Mutating a nanobody against alpha-ribazole phosphatase

The starting design is a 122-residue nanobody, modelled against a mostly helical patch of alpha-ribazole phosphatase.

Target sequence: MTQNATPAGATTILLIRHGETAWNAERRLQGHLDIALNAEGERQAAALGAALAGERIDLVVSSDLARARQTAEAIVRARGPHGIDRPGPQRDPQLRERCYGGFEGLLYSEIAARFPLEFAAWQARNVDAVLPPGKNQGETFRSFYERATKAILGHAARHPGQTLALVAHGGVLECAYRAALGLPLETPRDFKVHNASINRFVVEQGCLTLVSWGEIGHLRQTALDDLP

Starting design: EVQLVESGGGLVQPGRSLTLSCAASGFTISGNVMGWYRQAPGKQRELVAAIYEDNAQYADSVKGRFTISRDNAKNSIYLQMNSLRPEDTALYYCALPPVEDGDYDGSGKVYWGQGTQVTVSS

Co-folded model of the target and the binder:
Amino acid sequence: MTQNATPAGATTILLIRHGETAWNAERRLQGHLDIALNAEGERQAAALGAALAGERIDLVVSSDLARARQTAEAIVRARGPHGIDRPGPQRDPQLRERCYGGFEGLLYSEIAARFPLEFAAWQARNVDAVLPPGKNQGETFRSFYERATKAILGHAARHPGQTLALVAHGGVLECAYRAALGLPLETPRDFKVHNASINRFVVEQGCLTLVSWGEIGHLRQTALDDLP
Amino acid sequence: EVQLVESGGGLVQPGRSLTLSCAASGFTISGNVMGWYRQAPGKQRELVAAIYEDNAQYADSVKGRFTISRDNAKNSIYLQMNSLRPEDTALYYCALPPVEDGDYDGSGKVYWGQGTQVTVSS
């Protein structure tokens, strides 16, 4: 018996943070703004693809944002014409990063300067804090958590017994980690969420279980953990 | 080591005033957001006021009554609390949420003081 602990009907999830963008590198918040991978992000995506090429993956789904889509495309490309049975990657806007409203497009220092009250609430993990208005409708962390976890579990429910690669964002990975370990939303984040990391879960009967976290062995250099 | 020491709390009658102070050591307050929080018994800690440079902002429940200020030379912030009400009764904390390049999220280390008790009672 291999150490494959996935029961019949359980779904394996490889939850992947997209590769680096220029805004990750400069500490500018992205949220729902559609920023593409930078050159390092493209290298990370290629390394991800190479690392996963020999693994069973039945379906690749990504957030519809360019940085996630590009990362997912590199995973599919590395498997060649016979690597995945379905056209891919599929897209799901419910896998998007948290919408940050009026914080989007700002440097971390600009947020602090312009919105000290909202910045302080954000830093202290006020889960229900309302973000300042912006181009996009901001999400509280609680509403984002509900959206992200529902999306992940929904994909698993539609694909029992399969292995899915879901390419998403740092906040989505955080939500999955908290859901799997039963961590309260208001506690500090003391776990790393690196660009291009591979994070493995099993879903059984709507229950998300962490198998492994923070795989970056495919990366030669330290990936960023710039999650807001 | 960063330390924050609050003082100025006490027992006061409704309608009166208090000034809280928070002295920081091990870090300079210039260039950082500083905030005052409060926690009433059985309630979650809530943000009351925050300041960055000359930009002060307030929770709706205290706007017009409370004023946050800072003195960079003394590395201190203050909370002037006027027209106090029984619902202002709480343990008041100052906090320094540093703007660090550690930076992997907004949930980095927030430094808290020990708190100073404000009790508004007839």
């Amino acid at each position: 018996m291999t150490q494959n602990a996935t029961p019949a009907g359980a779904t394996t999830i490889l939850l992947i943070r997209h590769g680096e963008t220029a805004w990750n590198a400069e500490r500018r918040l992205q949220g729902h703004l559609d920023i593409a991978l930078n050159a390092e992000g493209e290298r990370q995506a290629a390394a991800l693809g190479a690392a996963l090429a020999g693994e069973r993956i039945d379906l690749v789904v990504s957030s519809d944002l360019a940085r996630a889509r590009q990362t997912a495309e590199a995973i599919v490309r590395a498997r060649g014409p016979h690597g995945i049975d379905r056209p891919g990657p599929q897209r799901d806007p419910q896998l998007r990063e948290r919408c940050y409203g009026g914080f989007e497009g700002l440097l971390y220092s600009e947020i602090a300067a312009r919105f000290p009250l909202e910045f302080a609430a954000w830093q202290a993990r006020n889960v229900d804090a309302v973000l300042p208005p912006g181009k996009n409708q901001g999400e509280t962390f609680r509403s984002f958590y509900e959206r992200a976890t529902k999306a992940i579990l929904g994909h698993a429910a539609r694909h029992p017994g399969q292995t899915l690669a879901l390419v998403a964002h740092g906040g989505v990975l955080e939500c999955a980690y908290r859901a799997a370990l039963g961590l309260p939303l208001e506690t500090p984040r003391d776990f790393k969420v690196h660009n291009a990391s591979i994070n493995r879960f099993v879903v059984e009967q709507g229950c998300l279980t962490l198998v492994s976290w923070g795989e970056i062995g495919h990366l030669r250099q330290t990936a960023l953990d710039d999650l807001p | 080591e960063v330390q924050l020491v609050e003082s100025g709390g006490g027992l006061v009658q409704p309608g009166r005033s208090l000034t809280l102070s928070c002295a920081a050591s091990g870090f300079t307050i210039s260039g950082n957001v500083m905030g005052w929080y409060r926690q009433a018994p059985g309630k979650q800690r809530e943000l009351v006021a925050a300041i960055y440079e000359d930009n002060a902002q307030y929770a709706d429940s205290v706007k017009g009554r409370f004023t946050i200020s800072r003195d960079n030379a003394k590395n201190s912030i203050y909370l002037q609390m006027n027209s106090l009400r029984p619902e202002d009764t709480a343990l008041y904390y100052c906090a320094l949420p540093p703007v660090e390049d550690g930076d992997y999220d907004g949930s980095g280390k927030v430094y808290w003081g020990q708190g100073t008790q404000v009790t508004v009672s007839s």

Residues are numbered sequentially along each chain, not by an antibody scheme. The binder's Val33 in CDR1 and Ala50, Tyr52, Asn55 and Gln57 in CDR2 cover the target from Ala112 to Phe119. Framework residues Tyr37, Leu47 and Trp112 extend the interface to target Ala124, while CDR3 meets target Phe119, Gln123, Arg125 and Arg189. Nothing here is measured in a lab: every structure and every outcome is computed.

1. Binder Tyr52, in CDR2, rests against target Ala112, Ala113 and Pro116. Gain, loss or no change from Tyr52Trp? Result: A large loss in predicted binding. The variant cannot be placed reliably on the target, so its contacts are unknown. The double ring of tryptophan may be too bulky for a spot so close to the target's backbone.

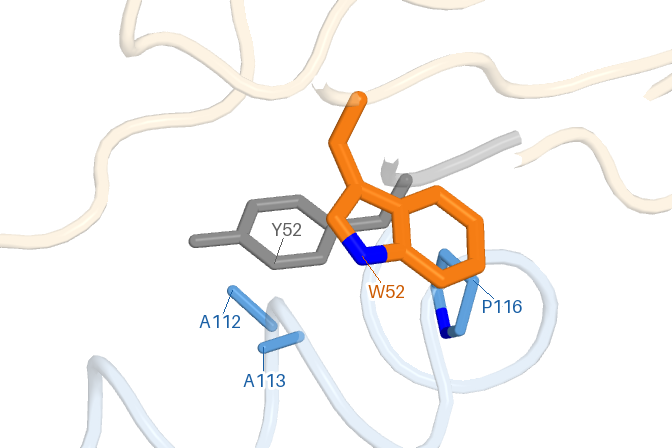
Tyr52Trp beside target Ala112, Ala113 and Pro116, with the old side chain in gray, the new one in orange and target residues in blue. In every panel, a dashed line is a polar contact in that particular model; the text goes by what most predictions agree on, which may be fewer bonds.

2. Tyr52Asn puts a short amide in place of the same ring over target Ala112, Ala113 and Pro116. How does binding shift, if at all? Result: It is predicted to shift sharply downward. No dependable binding mode emerges. Asparagine is probably too short and polar to cover the nonpolar surface that the alanines and proline present.

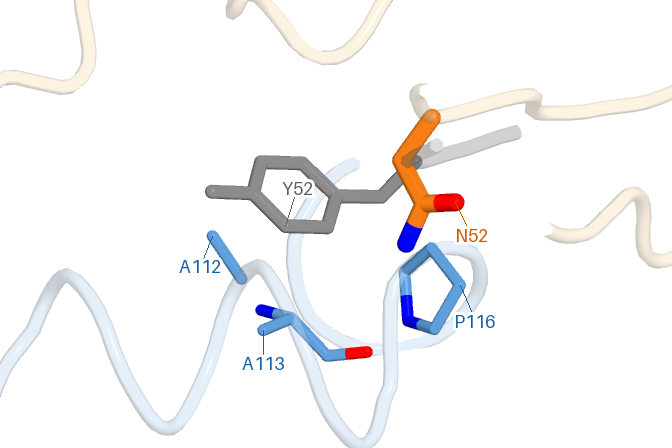
Tyr52Asn with target Ala112, Ala113 and Pro116.

3. Binder Val99, in CDR3, leans on target Phe119. Is the Val99Ala variant a poorer binder than the current lead? Result: Yes, it is predicted to be poorer. Its position on the target is uncertain. Alanine lacks the branches of valine, which likely leaves less nonpolar surface to meet the phenyl ring.

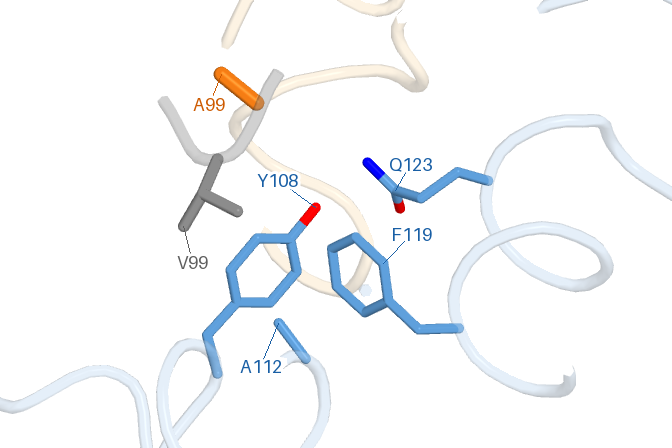
Val99Ala laid onto the earlier design's pose, with target Tyr108, Ala112, Phe119 and Gln123.

4. Binder Asp103, in CDR3, only grazes target Arg27. Would Asp103Leu be a step backward? Result: Yes, modelled binding worsens greatly. There is no trustworthy structure for the variant, and the faint original contact does not explain so large an effect. The aspartate may help shape the loop or supply a useful negative charge near the arginine.

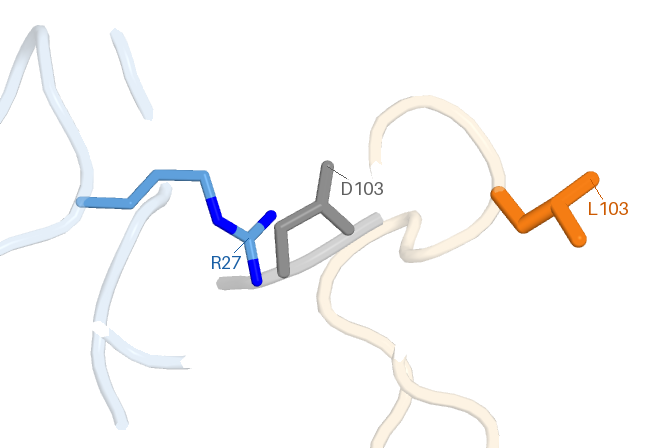
Asp103Leu superimposed on the earlier design's pose, with target Arg27.

5. Tyr52Phe removes just the hydroxyl from the binder ring that covers target Ala112, Ala113 and Pro116. Is its effect on affinity enhancing, neutral or detrimental? Result: About neutral in the prediction, so the starting design remains the current lead. Phe52 keeps both alanine contacts but not the one with Pro116. Elsewhere, binder Asp105 loses a salt bridge to target Arg189, along with an unfavorable approach to target Glu174. Set beside the tryptophan and asparagine variants, this suggests that a single aromatic ring matters more than the hydroxyl.

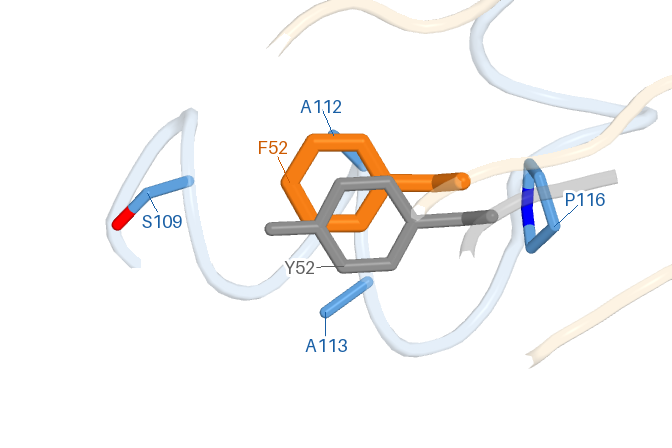
Tyr52Phe with target Ser109, Ala112, Ala113 and Pro116.

6. Binder Asp101, in CDR3, makes only glancing contact with target Arg27. How does Asp101Glu affect the thermodynamic favorability of binding? Result: Computed favorability goes up, and this variant becomes the current lead. Glu101 still only brushes Arg27, so the contacts do not account for the gain. The longer side chain might place the same negative charge more comfortably.

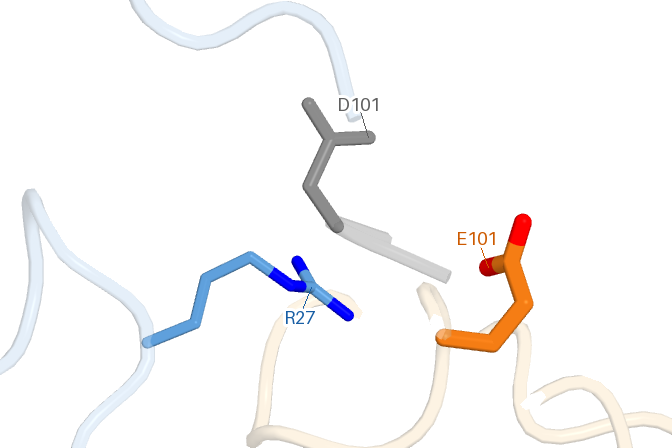
Asp101Glu near target Arg27, with the old binder laid onto the new pose.

7. In the current lead, the backbone of binder Asp103 forms a hydrogen bond to target Tyr108. Does Asp103Asn bring a gain, a loss or no change? Result: A large predicted loss. The variant finds no convincing position on the target. Asparagine is close to aspartate in size and could make the same backbone bond, which points to the missing charge as a likely cause.

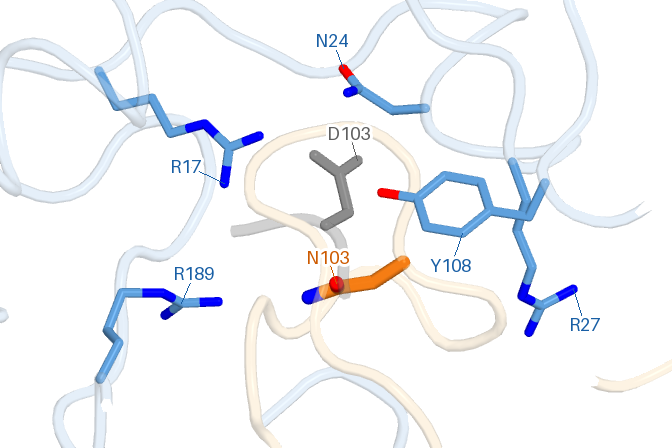
Asp103Asn with target Arg17, Asn24, Arg27, Tyr108 and Arg189.

8. Asp103Phe places an aromatic ring on that same binder residue, whose backbone bonds to target Tyr108. Which way does binding move, if it moves? Result: Downward, according to the prediction. Phe103 lies against target Tyr108, Trp122 and Gln123, while binder Tyr104 loses contact with target Gly170 and Gly171. All three replacements for Asp103 remove its charge and fare worse. The new packing may offer partial compensation here, but the current lead keeps aspartate.

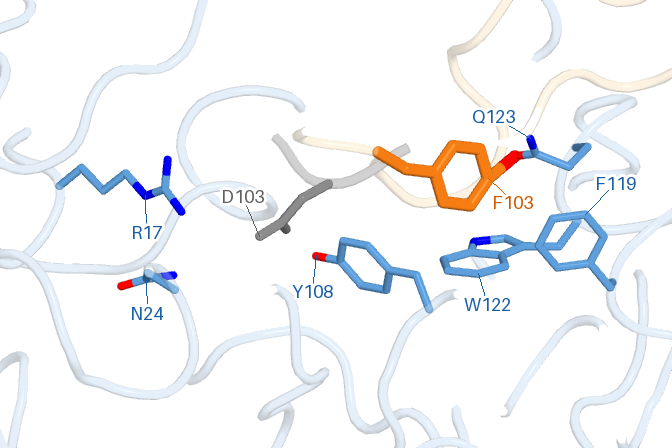
Asp103Phe with target Arg17, Asn24, Tyr108, Phe119, Trp122 and Gln123.

9. Binder Val33, in CDR1, nestles among target Ala112, Pro116 and Phe119. Does Val33Tyr make a poorer binder than the current lead? Result: Yes, it is expected to be far poorer. The modelled complex is too uncertain to assign new contacts. A space that suits compact valine probably cannot take a tyrosine without pushing the proteins apart.

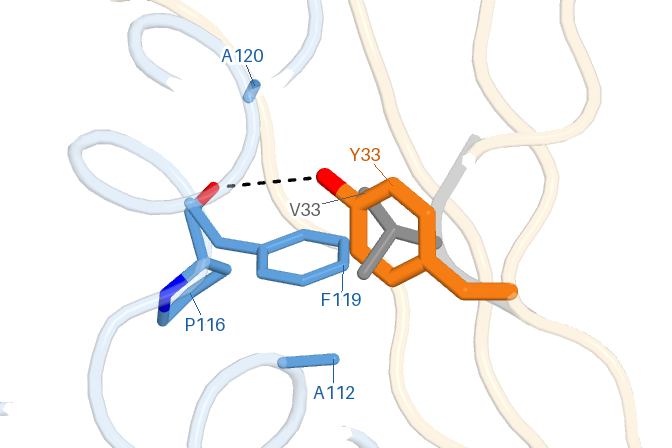
Val33Tyr with target Ala112, Pro116, Phe119 and Ala120.

10. Val99Thr exchanges a methyl for a hydroxyl in the binder side chain that meets target Phe119. Would that be a step backward? Result: Yes, predicted binding worsens greatly. No reliable arrangement of the complex is found. Threonine has nearly the shape of valine, so burying a polar group is a plausible cost. Together with Val99Ala, this suggests that the site needs both bulk and nonpolar character.

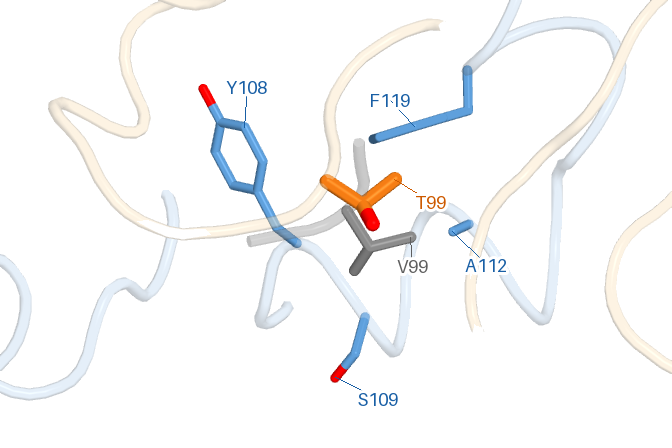
Val99Thr with target Tyr108, Ser109, Ala112 and Phe119.

11. Binder Pro97, in CDR3, touches target Phe119, Ala120 and Gln123 in the current lead. Is Pro97Phe enhancing, neutral or detrimental for affinity? Result: Strongly enhancing, as modelled, and this variant becomes the current lead, with Glu101 retained. Phe97 keeps those partners and also reaches target Ala124. Binder Val110 gives up its own contact with Ala124, and binder Tyr104 leaves target Gly170 and Gly171. The larger hydrophobic side chain probably fills the space along the helix better, and removing proline may also let the backbone relax.

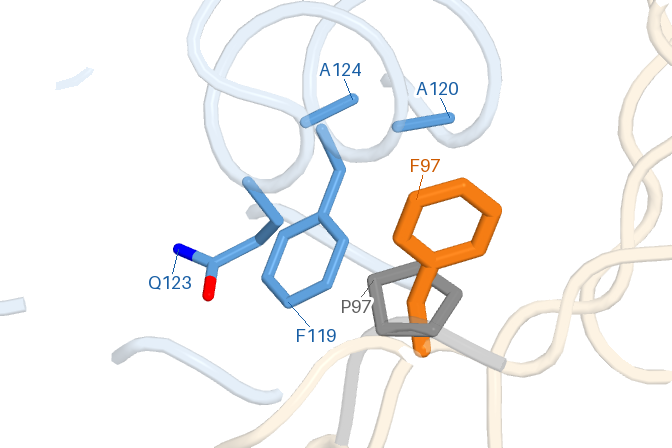
Pro97Phe with target Phe119, Ala120, Gln123 and Ala124.

12. Binder Ala59, in CDR2, is only just within reach of target Leu117. What does Ala59Ser do to the favorability of binding? Result: It is essentially unaffected in the prediction, and the mutation is not kept. Ser59 is just as marginal a neighbor of Leu117, while binder Tyr104 picks up a contact with target Arg27. A small polar group seems to matter little at this edge of the interface.

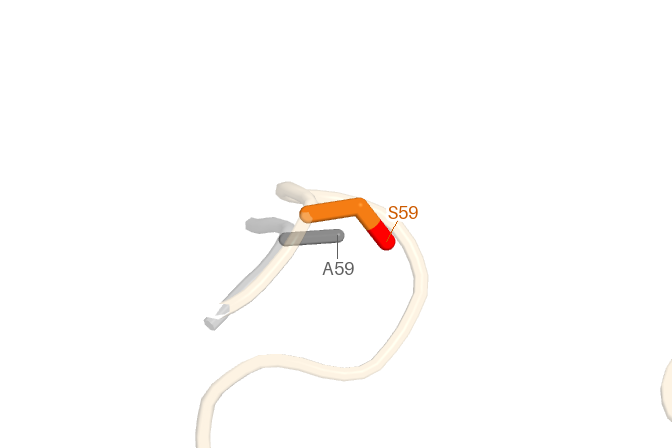
Ala59Ser, with no target residue close enough to be drawn.

13. Binder Phe97 spans target Phe119, Ala120, Gln123 and Ala124. Gain, loss or no change from Phe97Leu? Result: No appreciable change in predicted binding, so the current lead keeps phenylalanine. Leu97 contacts only Ala120 and Gln123. Binder Val110 regains target Ala124, and binder Val33 loses target Pro116. An aromatic ring appears unnecessary here, since another sizeable hydrophobic side chain serves about as well.

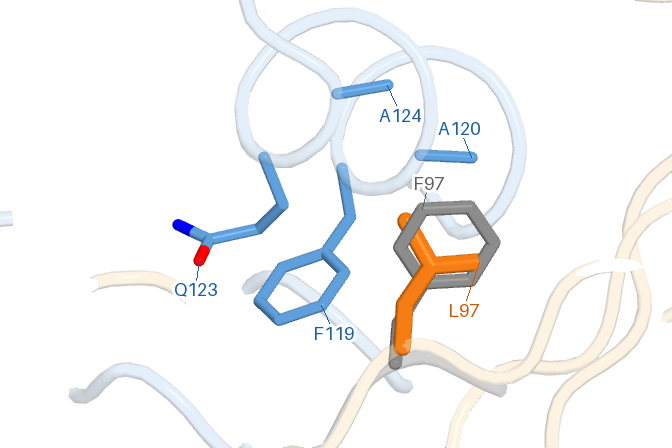
Phe97Leu with target Phe119, Ala120, Gln123 and Ala124.

14. Binder Ala50, in CDR2, sits against target Pro116 and Leu117. How does binding shift, if at all, with Ala50Leu? Result: Computed binding shifts downward. Leu50 touches Leu117 and Ala120 but not Pro116. Binder Val33 loses target Ala112 and Pro116, and binder Tyr37 loses its hydrogen bond to the backbone of target Ala120. A hydrogen bond from the backbone of binder Pro98 to target Gln123 appears, as does a salt bridge between binder Glu101 and target Arg27. Leucine likely wedges the central surfaces apart, at a cost these additions do not repay.

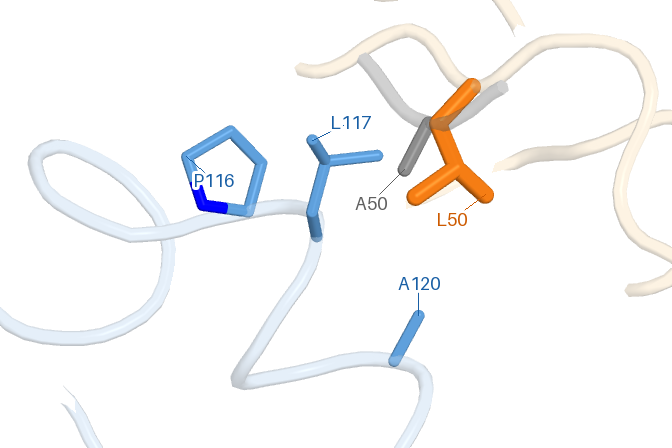
Ala50Leu with target Pro116, Leu117 and Ala120.

The best design overall carries Asp101Glu and Pro97Phe. It is predicted to bind far better than the starting design, and its interface is modelled with confidence.

Final design: EVQLVESGGGLVQPGRSLTLSCAASGFTISGNVMGWYRQAPGKQRELVAAIYEDNAQYADSVKGRFTISRDNAKNSIYLQMNSLRPEDTALYYCALFPVEEGDYDGSGKVYWGQGTQVTVSS

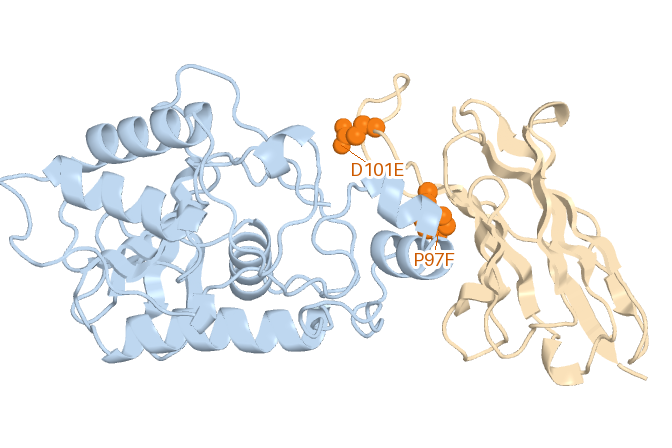
The whole final complex, with the target in pale blue, the binder in pale orange and the side chains changed by Asp101Glu and Pro97Phe as orange spheres.

What does this target want from a binder? The predictions favor a close, largely nonpolar fit along its helical surface from Ala112 to Ala124. On the binder, that means compact valine at position 33, small alanine at 50, a single aromatic ring at 52, a sizeable hydrophobic residue such as phenylalanine or leucine at 97, and valine at 99. Binder Leu47, Val110 and Trp112 add packing, and Tyr37, Asn55 and Gln57 form hydrogen bonds to the target's backbone, although no variant tests these positions. In CDR3, the predictions also favor aspartate at 103 and glutamate over aspartate at 101, for reasons the contacts leave open.

The changes to avoid, by the same predictions, are extra bulk at binder positions 33, 50 and 52, a short polar residue at 52, a smaller or more polar residue at 99, and removal of the negative charge at 103.